# Fitting a minibinder to an ArsR-type helix-turn-helix protein

Our target is an ArsR-type helix-turn-helix domain-containing protein from Acetobacteraceae, and the sequence we use may be just one domain of it.

Here is the target: MSALTPESARKLSEFLKIYTQPQRLLILDTLLRGERAVSDIENETGVTQPTLSQQLATLRRAGVIVARRASRAIFYALASDAETRRVRLLLGVANDASLPADTPSPFLDAVSPPRRDSGASFARVHPLL

And here is our starting minibinder, 84 residues long: PPDPGLSPEEFAREQQRLLQEMWALHQAAVGEKVASMSGGEARRFRREARDAWVIFVDGIDDNPELSLAEQEALFEDHLRELRQ

The site is mostly helical. The target's Gln49, Pro50, Ser53, Gln54 and Ala57 form an uncharged stretch, Val38 and Ile74 add hydrophobic surface, and Arg60, Arg61, Arg69 and Arg72 supply positive charge. The binder lays its first helix against the target's Pro50, while its second crosses the site and offers acidic side chains to the arginines.

All the structures and binding effects here are computed estimates, and none has been tested experimentally. We compare each mutant with its parent, meaning the best design so far.

## 1. Positions 20, 58 and 62

We swap the binder's glutamine 20 to histidine, aspartate 58 to glutamate and aspartate 62 to alanine. What this does, basically, is leave predicted binding about where it was, so we keep the parent.

His20 rests on the target's Pro50, as the glutamine does. Glu58 keeps the salt bridge to Arg60 and trades contacts with Arg69 and Ile74 for a hydrogen bond to Tyr76, while Ala62 gives up its own bridge to Arg60. Gains and losses may cancel.

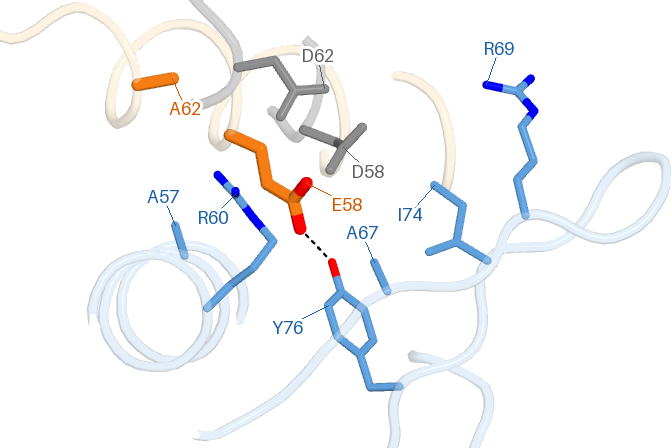
Aspartate 58 to glutamate and aspartate 62 to alanine, with old side chains gray, new ones orange, and target residues, including Arg60, Arg69 and Tyr76, blue. In every panel, a dashed line is a polar contact in that particular model; only those that persist from model to model count as bonds in the text.

## 2. Position 51

The aspartate 51 to proline mutant, set against the parent, is a weaker predicted binder. The aspartate lies against the target's Arg72, whereas proline only grazes Arg72, Ala73 and Ile74. Proline also lacks a backbone amide hydrogen, so it may unsettle the second helix.

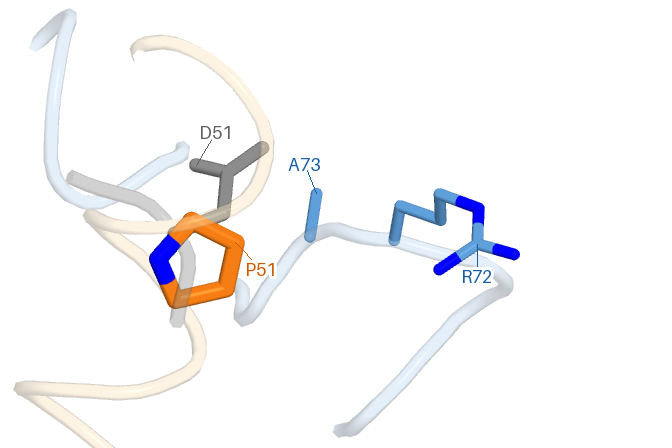
Aspartate 51 to proline, beside the target's Arg72 and Ala73.

## 3. Positions 16, 51 and 57

If you swap glutamine 16 to tyrosine, aspartate 51 to glutamate and valine 57 to serine, predicted binding goes down. In the parent, Gln16 brushes the target's Gln54, Asp51 meets Arg72, and Val57 covers Ser53. The mutant cannot be placed reliably on the target, so we cannot read its contacts or single out a swap.

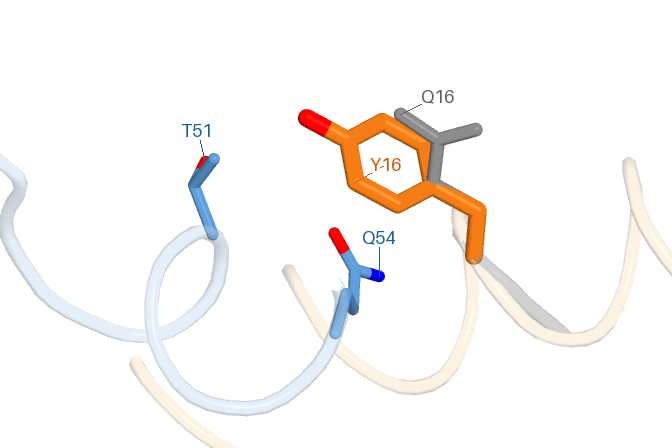
Glutamine 16 to tyrosine, overlaid on the parent's pose near the target's Thr51 and Gln54.

## 4. Positions 19, 23 and 54

After we change leucine 19 to tyrosine, tryptophan 23 to leucine and valine 54 to tryptophan, modelled binding deteriorates sharply. The parent's Leu19 and Trp23 both press on the target's Pro50, and its Val54 sits against Val38 and Ile74. No trustworthy arrangement emerges for the mutant. Perhaps moving so much bulk around spoils the fit of both helices.

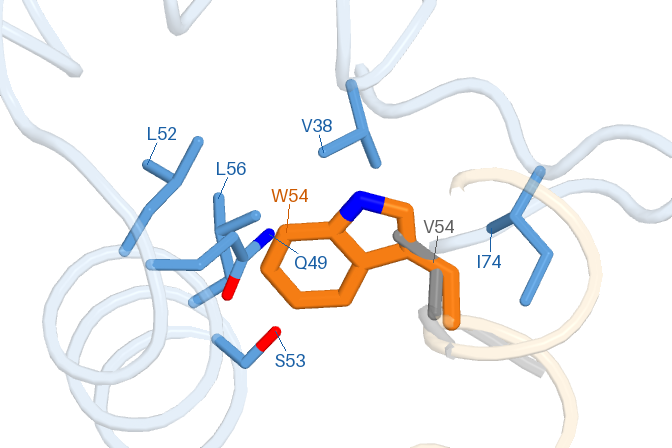
Valine 54 to tryptophan, overlaid on the parent's pose among the target's Val38, Ser53, Leu56 and Ile74.

## 5. Position 57

Now take valine 57 to isoleucine. The direction for predicted binding is downward. Either side chain touches the target's Ser53, but with isoleucine the binder shifts its position. That suggests there is little room here, even for one extra carbon.

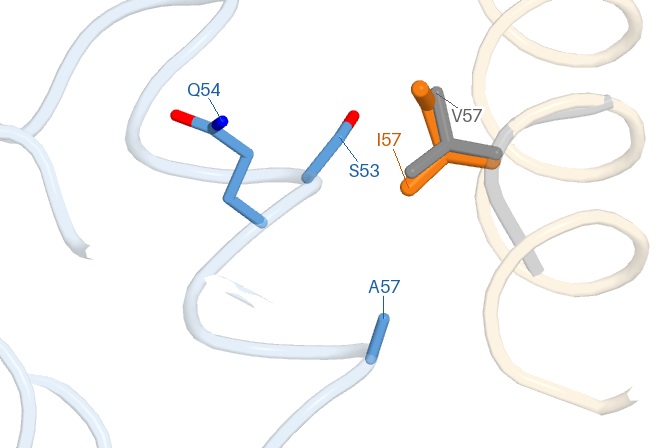
Valine 57 to isoleucine near the target's Ser53, Gln54 and Ala57, with the parent overlaid on the mutant's pose.

## 6. Positions 16, 54 and 58

With glutamine 16 to leucine, valine 54 to methionine and aspartate 58 to isoleucine, computed binding is roughly preserved, and the parent stays.

Position 16 still only skims the target's Gln54. Met54 keeps Val38, leaves Ile74, and reaches Ser53 and Leu56. Ile58 leans on Arg60 but forfeits the salt bridges to Arg60 and Arg69. Elsewhere, contacts come and go. New packing may be making up for lost charge pairing.

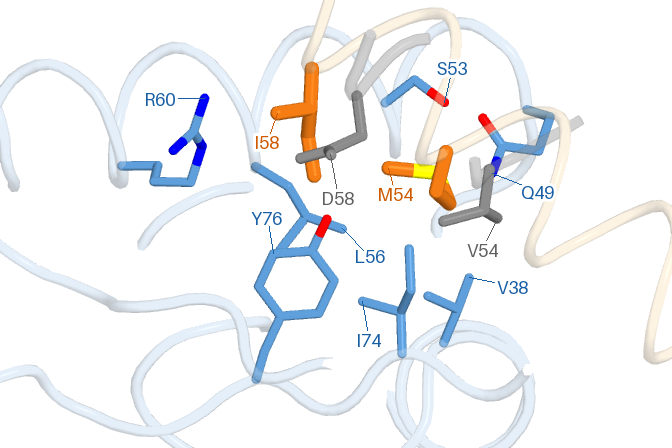
Valine 54 to methionine and aspartate 58 to isoleucine, with the target's Val38, Ser53, Leu56, Arg60 and Ile74.

## 7. Position 23

What tryptophan 23 to glutamine does, basically, is cut predicted binding severely. The parent's broad indole ring lies across the target's Gln49 and Pro50, and without it the model finds no dependable placement. Aromatic rings stack well on proline, and a flexible polar side chain probably cannot stand in.

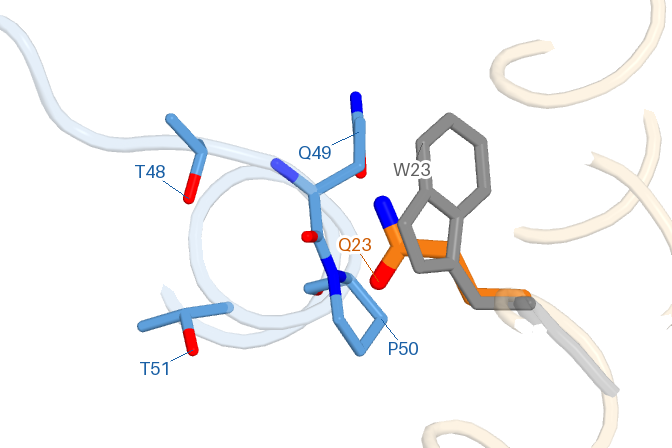
Tryptophan 23 to glutamine, overlaid on the parent's pose by the target's Gln49 and Pro50.

## 8. Position 23

The tryptophan 23 to serine mutant is predicted to be a far weaker binder than the parent. Again its position on the target is uncertain. Serine is much too short to cover the target's Gln49 and Pro50 as tryptophan does, which supports the idea that the large ring anchors the first helix.

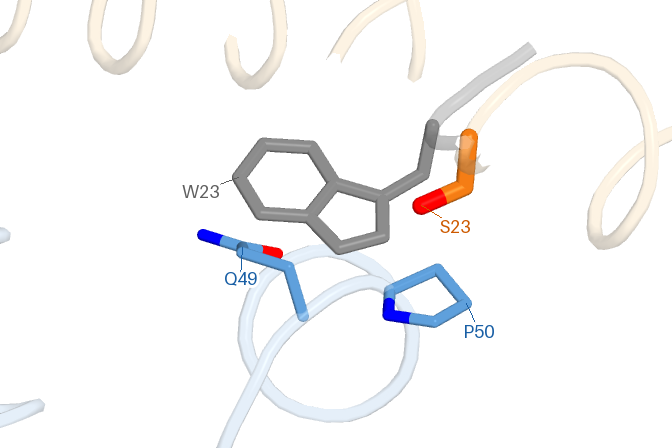
Tryptophan 23 to serine, with the target's Gln49 and Pro50.

## 9. Position 19

If you swap leucine 19 to proline, expected binding goes down. Leucine fits against the target's Pro50 and Gln54, while the mutant has no clear way of sitting there. Lost packing, a distorted first helix, or both could be responsible.

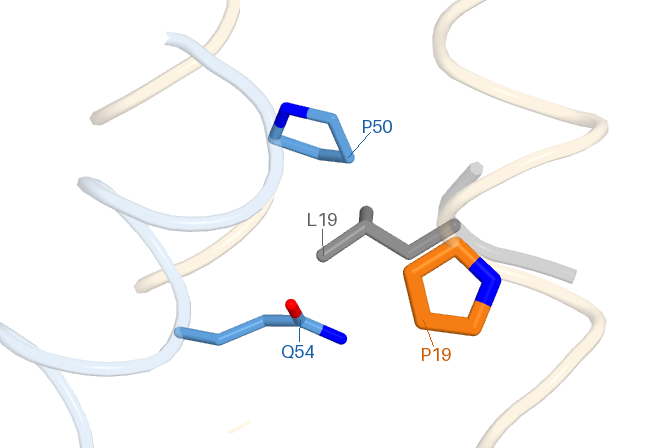
Leucine 19 to proline, facing the target's Pro50 and Gln54.

## 10. Position 17

After we change arginine 17 to alanine, predicted binding improves, and this mutant becomes the parent. Neither residue makes lasting contact with the target, so the contacts don't explain it. Alanine favors helices, and shedding a positive charge might help near an arginine-rich site, but both ideas are conjecture.

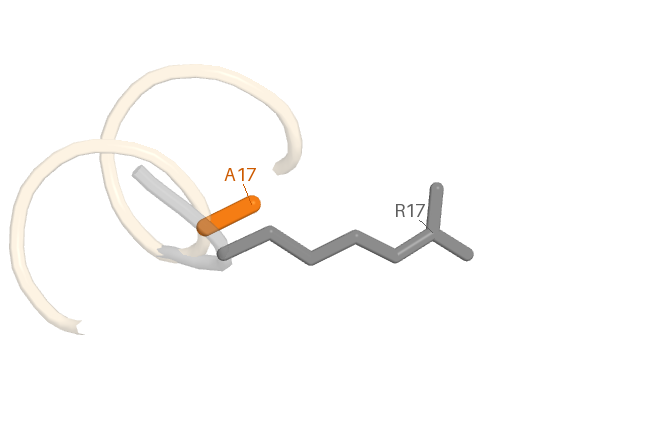
Arginine 17 to alanine, with no target residue near enough to show.

## 11. Position 50

Next is arginine 50 to threonine. The direction for modelled binding is downward. Arginine forms a salt bridge with the target's Glu42, whereas the short, neutral threonine hardly reaches Val38 and Gln49. The binder shifts, gaining some packing along its second helix but losing the contacts between its Gln16 and the target's Gln54. The bridge plausibly helps hold this parent in place.

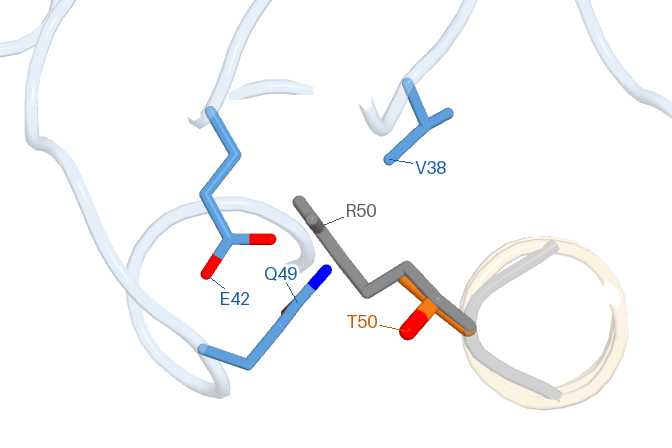
Arginine 50 to threonine near the target's Val38, Glu42 and Gln49, with the parent overlaid on the mutant's pose.

## 12. Positions 19, 20 and 61

With leucine 19 to phenylalanine, glutamine 20 to methionine and aspartate 61 to asparagine, predicted binding is impaired. Met20 gains a firmer contact with the target's Pro50, but Phe19 engages Pro50 and Gln54 more loosely than leucine does. Asn61 stays on Ala57 and loses the salt bridge to Arg60. Either loss could matter, and this mutant cannot separate them.

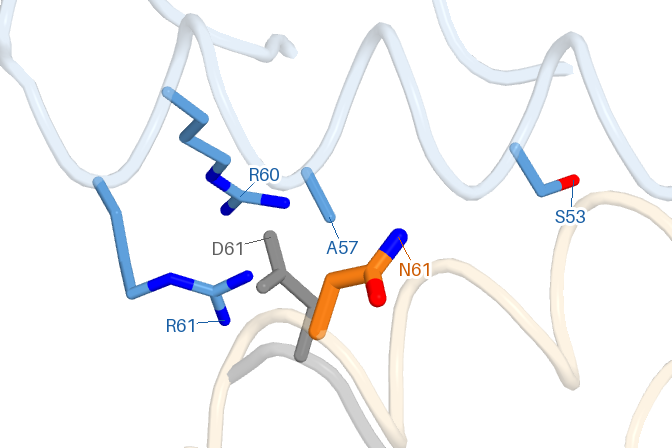
Aspartate 61 to asparagine, with the target's Ala57, Arg60 and Arg61.

## 13. Positions 51, 54 and 61

Here we swap aspartate 51 to lysine, valine 54 to arginine and aspartate 61 to tyrosine. What that does, basically, is reduce computed binding a great deal.

In the parent, Asp51 is near the target's Arg72, Val54 touches Val38 and Ile74, and Asp61 pairs with Arg60. The mutant yields no reliable complex. Removing acids and adding positive charges probably repels those arginines, and it also puts a charge against hydrophobic surface.

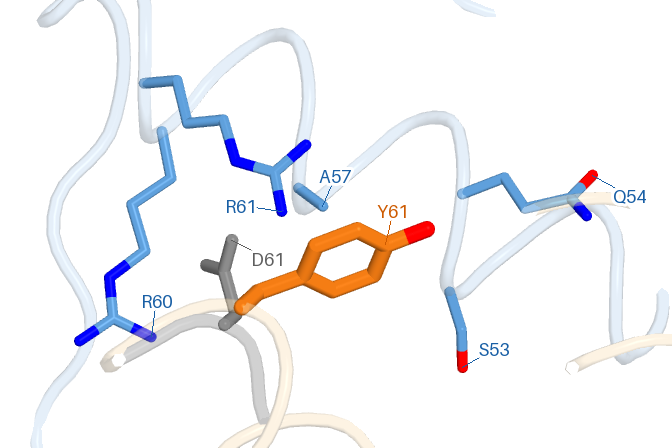
Aspartate 61 to tyrosine, overlaid on the parent's pose near the target's Ala57, Arg60 and Arg61.

## 14. Position 53

The tryptophan 53 to phenylalanine mutant, set against the parent, is a far stronger predicted binder, and we carry it forward.

Tryptophan lies against the target's Gln49 and hydrogen-bonds to it. Phenylalanine sits on Pro50 and Ser53 instead, and the binder shifts. Its Glu48 now meets the target's Arg72, its Asp51 hydrogen-bonds to the backbone of Ile74, and its Gln16 exchanges packing and a backbone hydrogen bond with Gln54 for a side-chain bond. The smaller ring seems to let both helices settle more favorably.

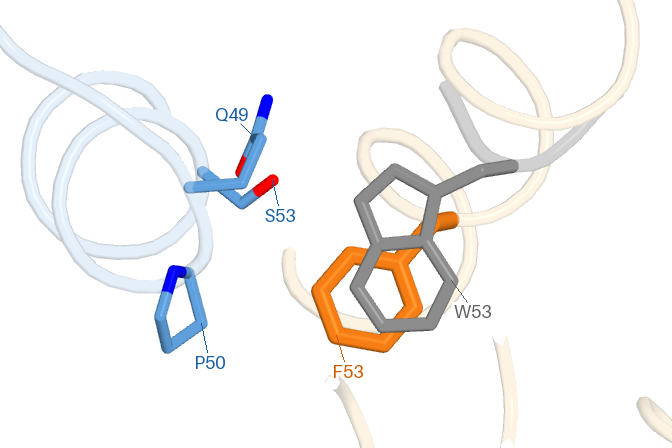
Tryptophan 53 to phenylalanine, with the target's Gln49, Pro50 and Ser53.

## 15. Positions 50, 60 and 62

If you swap arginine 50 to threonine, isoleucine 60 to leucine and aspartate 62 to serine, predicted binding goes up, giving us a new parent.

Position 50 moves from the target's Val38 and Ser39 to Gln49, and the binder's Asp51 picks up Val38. Ser62 holds the target's Arg60 with a hydrogen bond in place of a salt bridge. Position 60 has no consistent target contact either way.

Remember that Thr50 alone is a setback in mutant 11. With Phe53 present, Arg50 no longer bridges to Glu42, so replacing it may cost less. Still, no single swap can claim the gain.

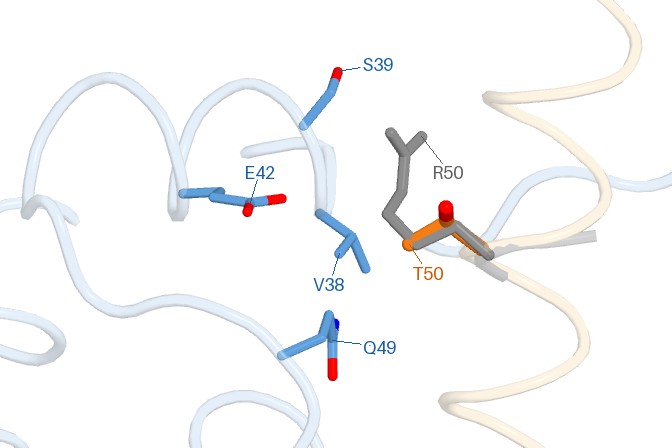
Arginine 50 to threonine, with the target's Val38, Ser39, Glu42 and Gln49.

## 16. Position 53

After we change phenylalanine 53 to isoleucine, modelled binding deteriorates badly. The ring's contacts with the target's Pro50 and Ser53 vanish, and isoleucine finds no steady partner. Despite gains along the second helix, the binder's Gln16 lets go of Gln54, and its Leu19 leaves Pro50 and Gln54. Being hydrophobic and smaller than tryptophan is apparently not enough, and the flat ring seems to matter.

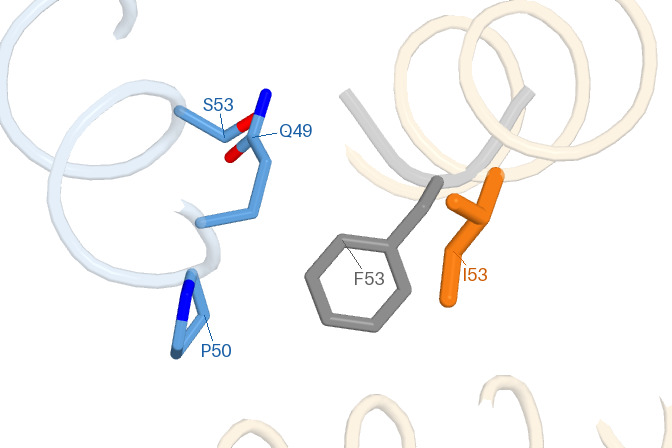
Phenylalanine 53 to isoleucine, with the target's Gln49, Pro50 and Ser53.

## 17. Positions 51, 53 and 61

Now take aspartate 51 to alanine, phenylalanine 53 to tryptophan and aspartate 61 to histidine. The direction for predicted binding is steeply downward.

Ala51 loses the hydrogen bond to the backbone of the target's Ile74. Trp53 hydrogen-bonds to Gln49 and Ser53, while His61 keeps the aspartate's contacts and adds Gln54. The binder also shifts, bringing its Arg44 close to the like-charged target Arg72. Mutant 14 makes tryptophan a suspect, though the other swaps may contribute.

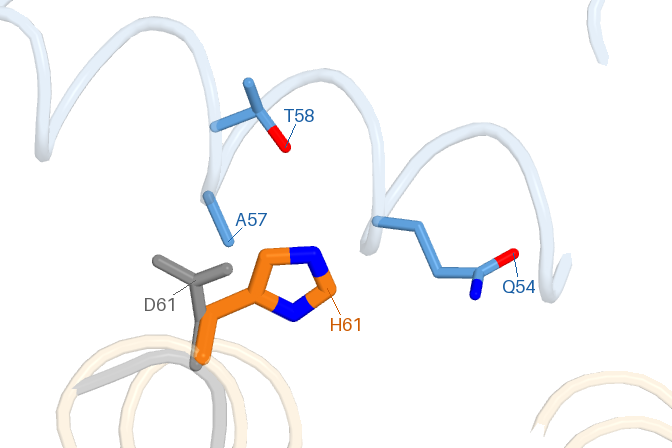
Aspartate 61 to histidine near the target's Gln54, Ala57 and Thr58, with the parent overlaid on the mutant's pose.

## What this target wants

Our best design is mutant 15, predicted to bind far better than the start. It carries arginine 17 to alanine, arginine 50 to threonine, tryptophan 53 to phenylalanine, isoleucine 60 to leucine and aspartate 62 to serine.

Here is its sequence: PPDPGLSPEEFAREQQALLQEMWALHQAAVGEKVASMSGGEARRFRREATDAFVIFVDGLDSNPELSLAEQEALFEDHLRELRQ

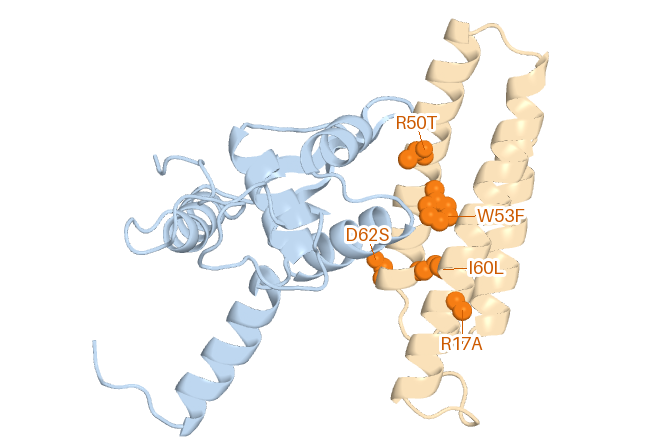
The whole final complex, with the target pale blue, the binder pale orange, and side chains that differ from the start as orange spheres.

The predictions favor a hydrophobic cluster around the target's Pro50, made of the binder's leucine at 19, tryptophan at 23 and phenylalanine at 53. Beside it, they favor a compact valine at 57 against the target's Ser53, and they tolerate valine, or methionine in one combination, at 54 against Val38.

Around that core, they favor polar partners: the binder's Asp51 bonding to the backbone of Ile74, and acidic or small polar residues facing the target's arginines, although not every salt bridge appears necessary. Alanine is preferred to arginine at 17, while Thr50, Leu60 and Ser62 are supported only as a group, with Phe53 present.

The predictions argue against proline at 19 or 51, smaller polar residues at 23, isoleucine at 53 or 57 and, less certainly, new positive charges facing the site. Above all, they favor a ring that fits at 53 over a larger one that offers a hydrogen bond.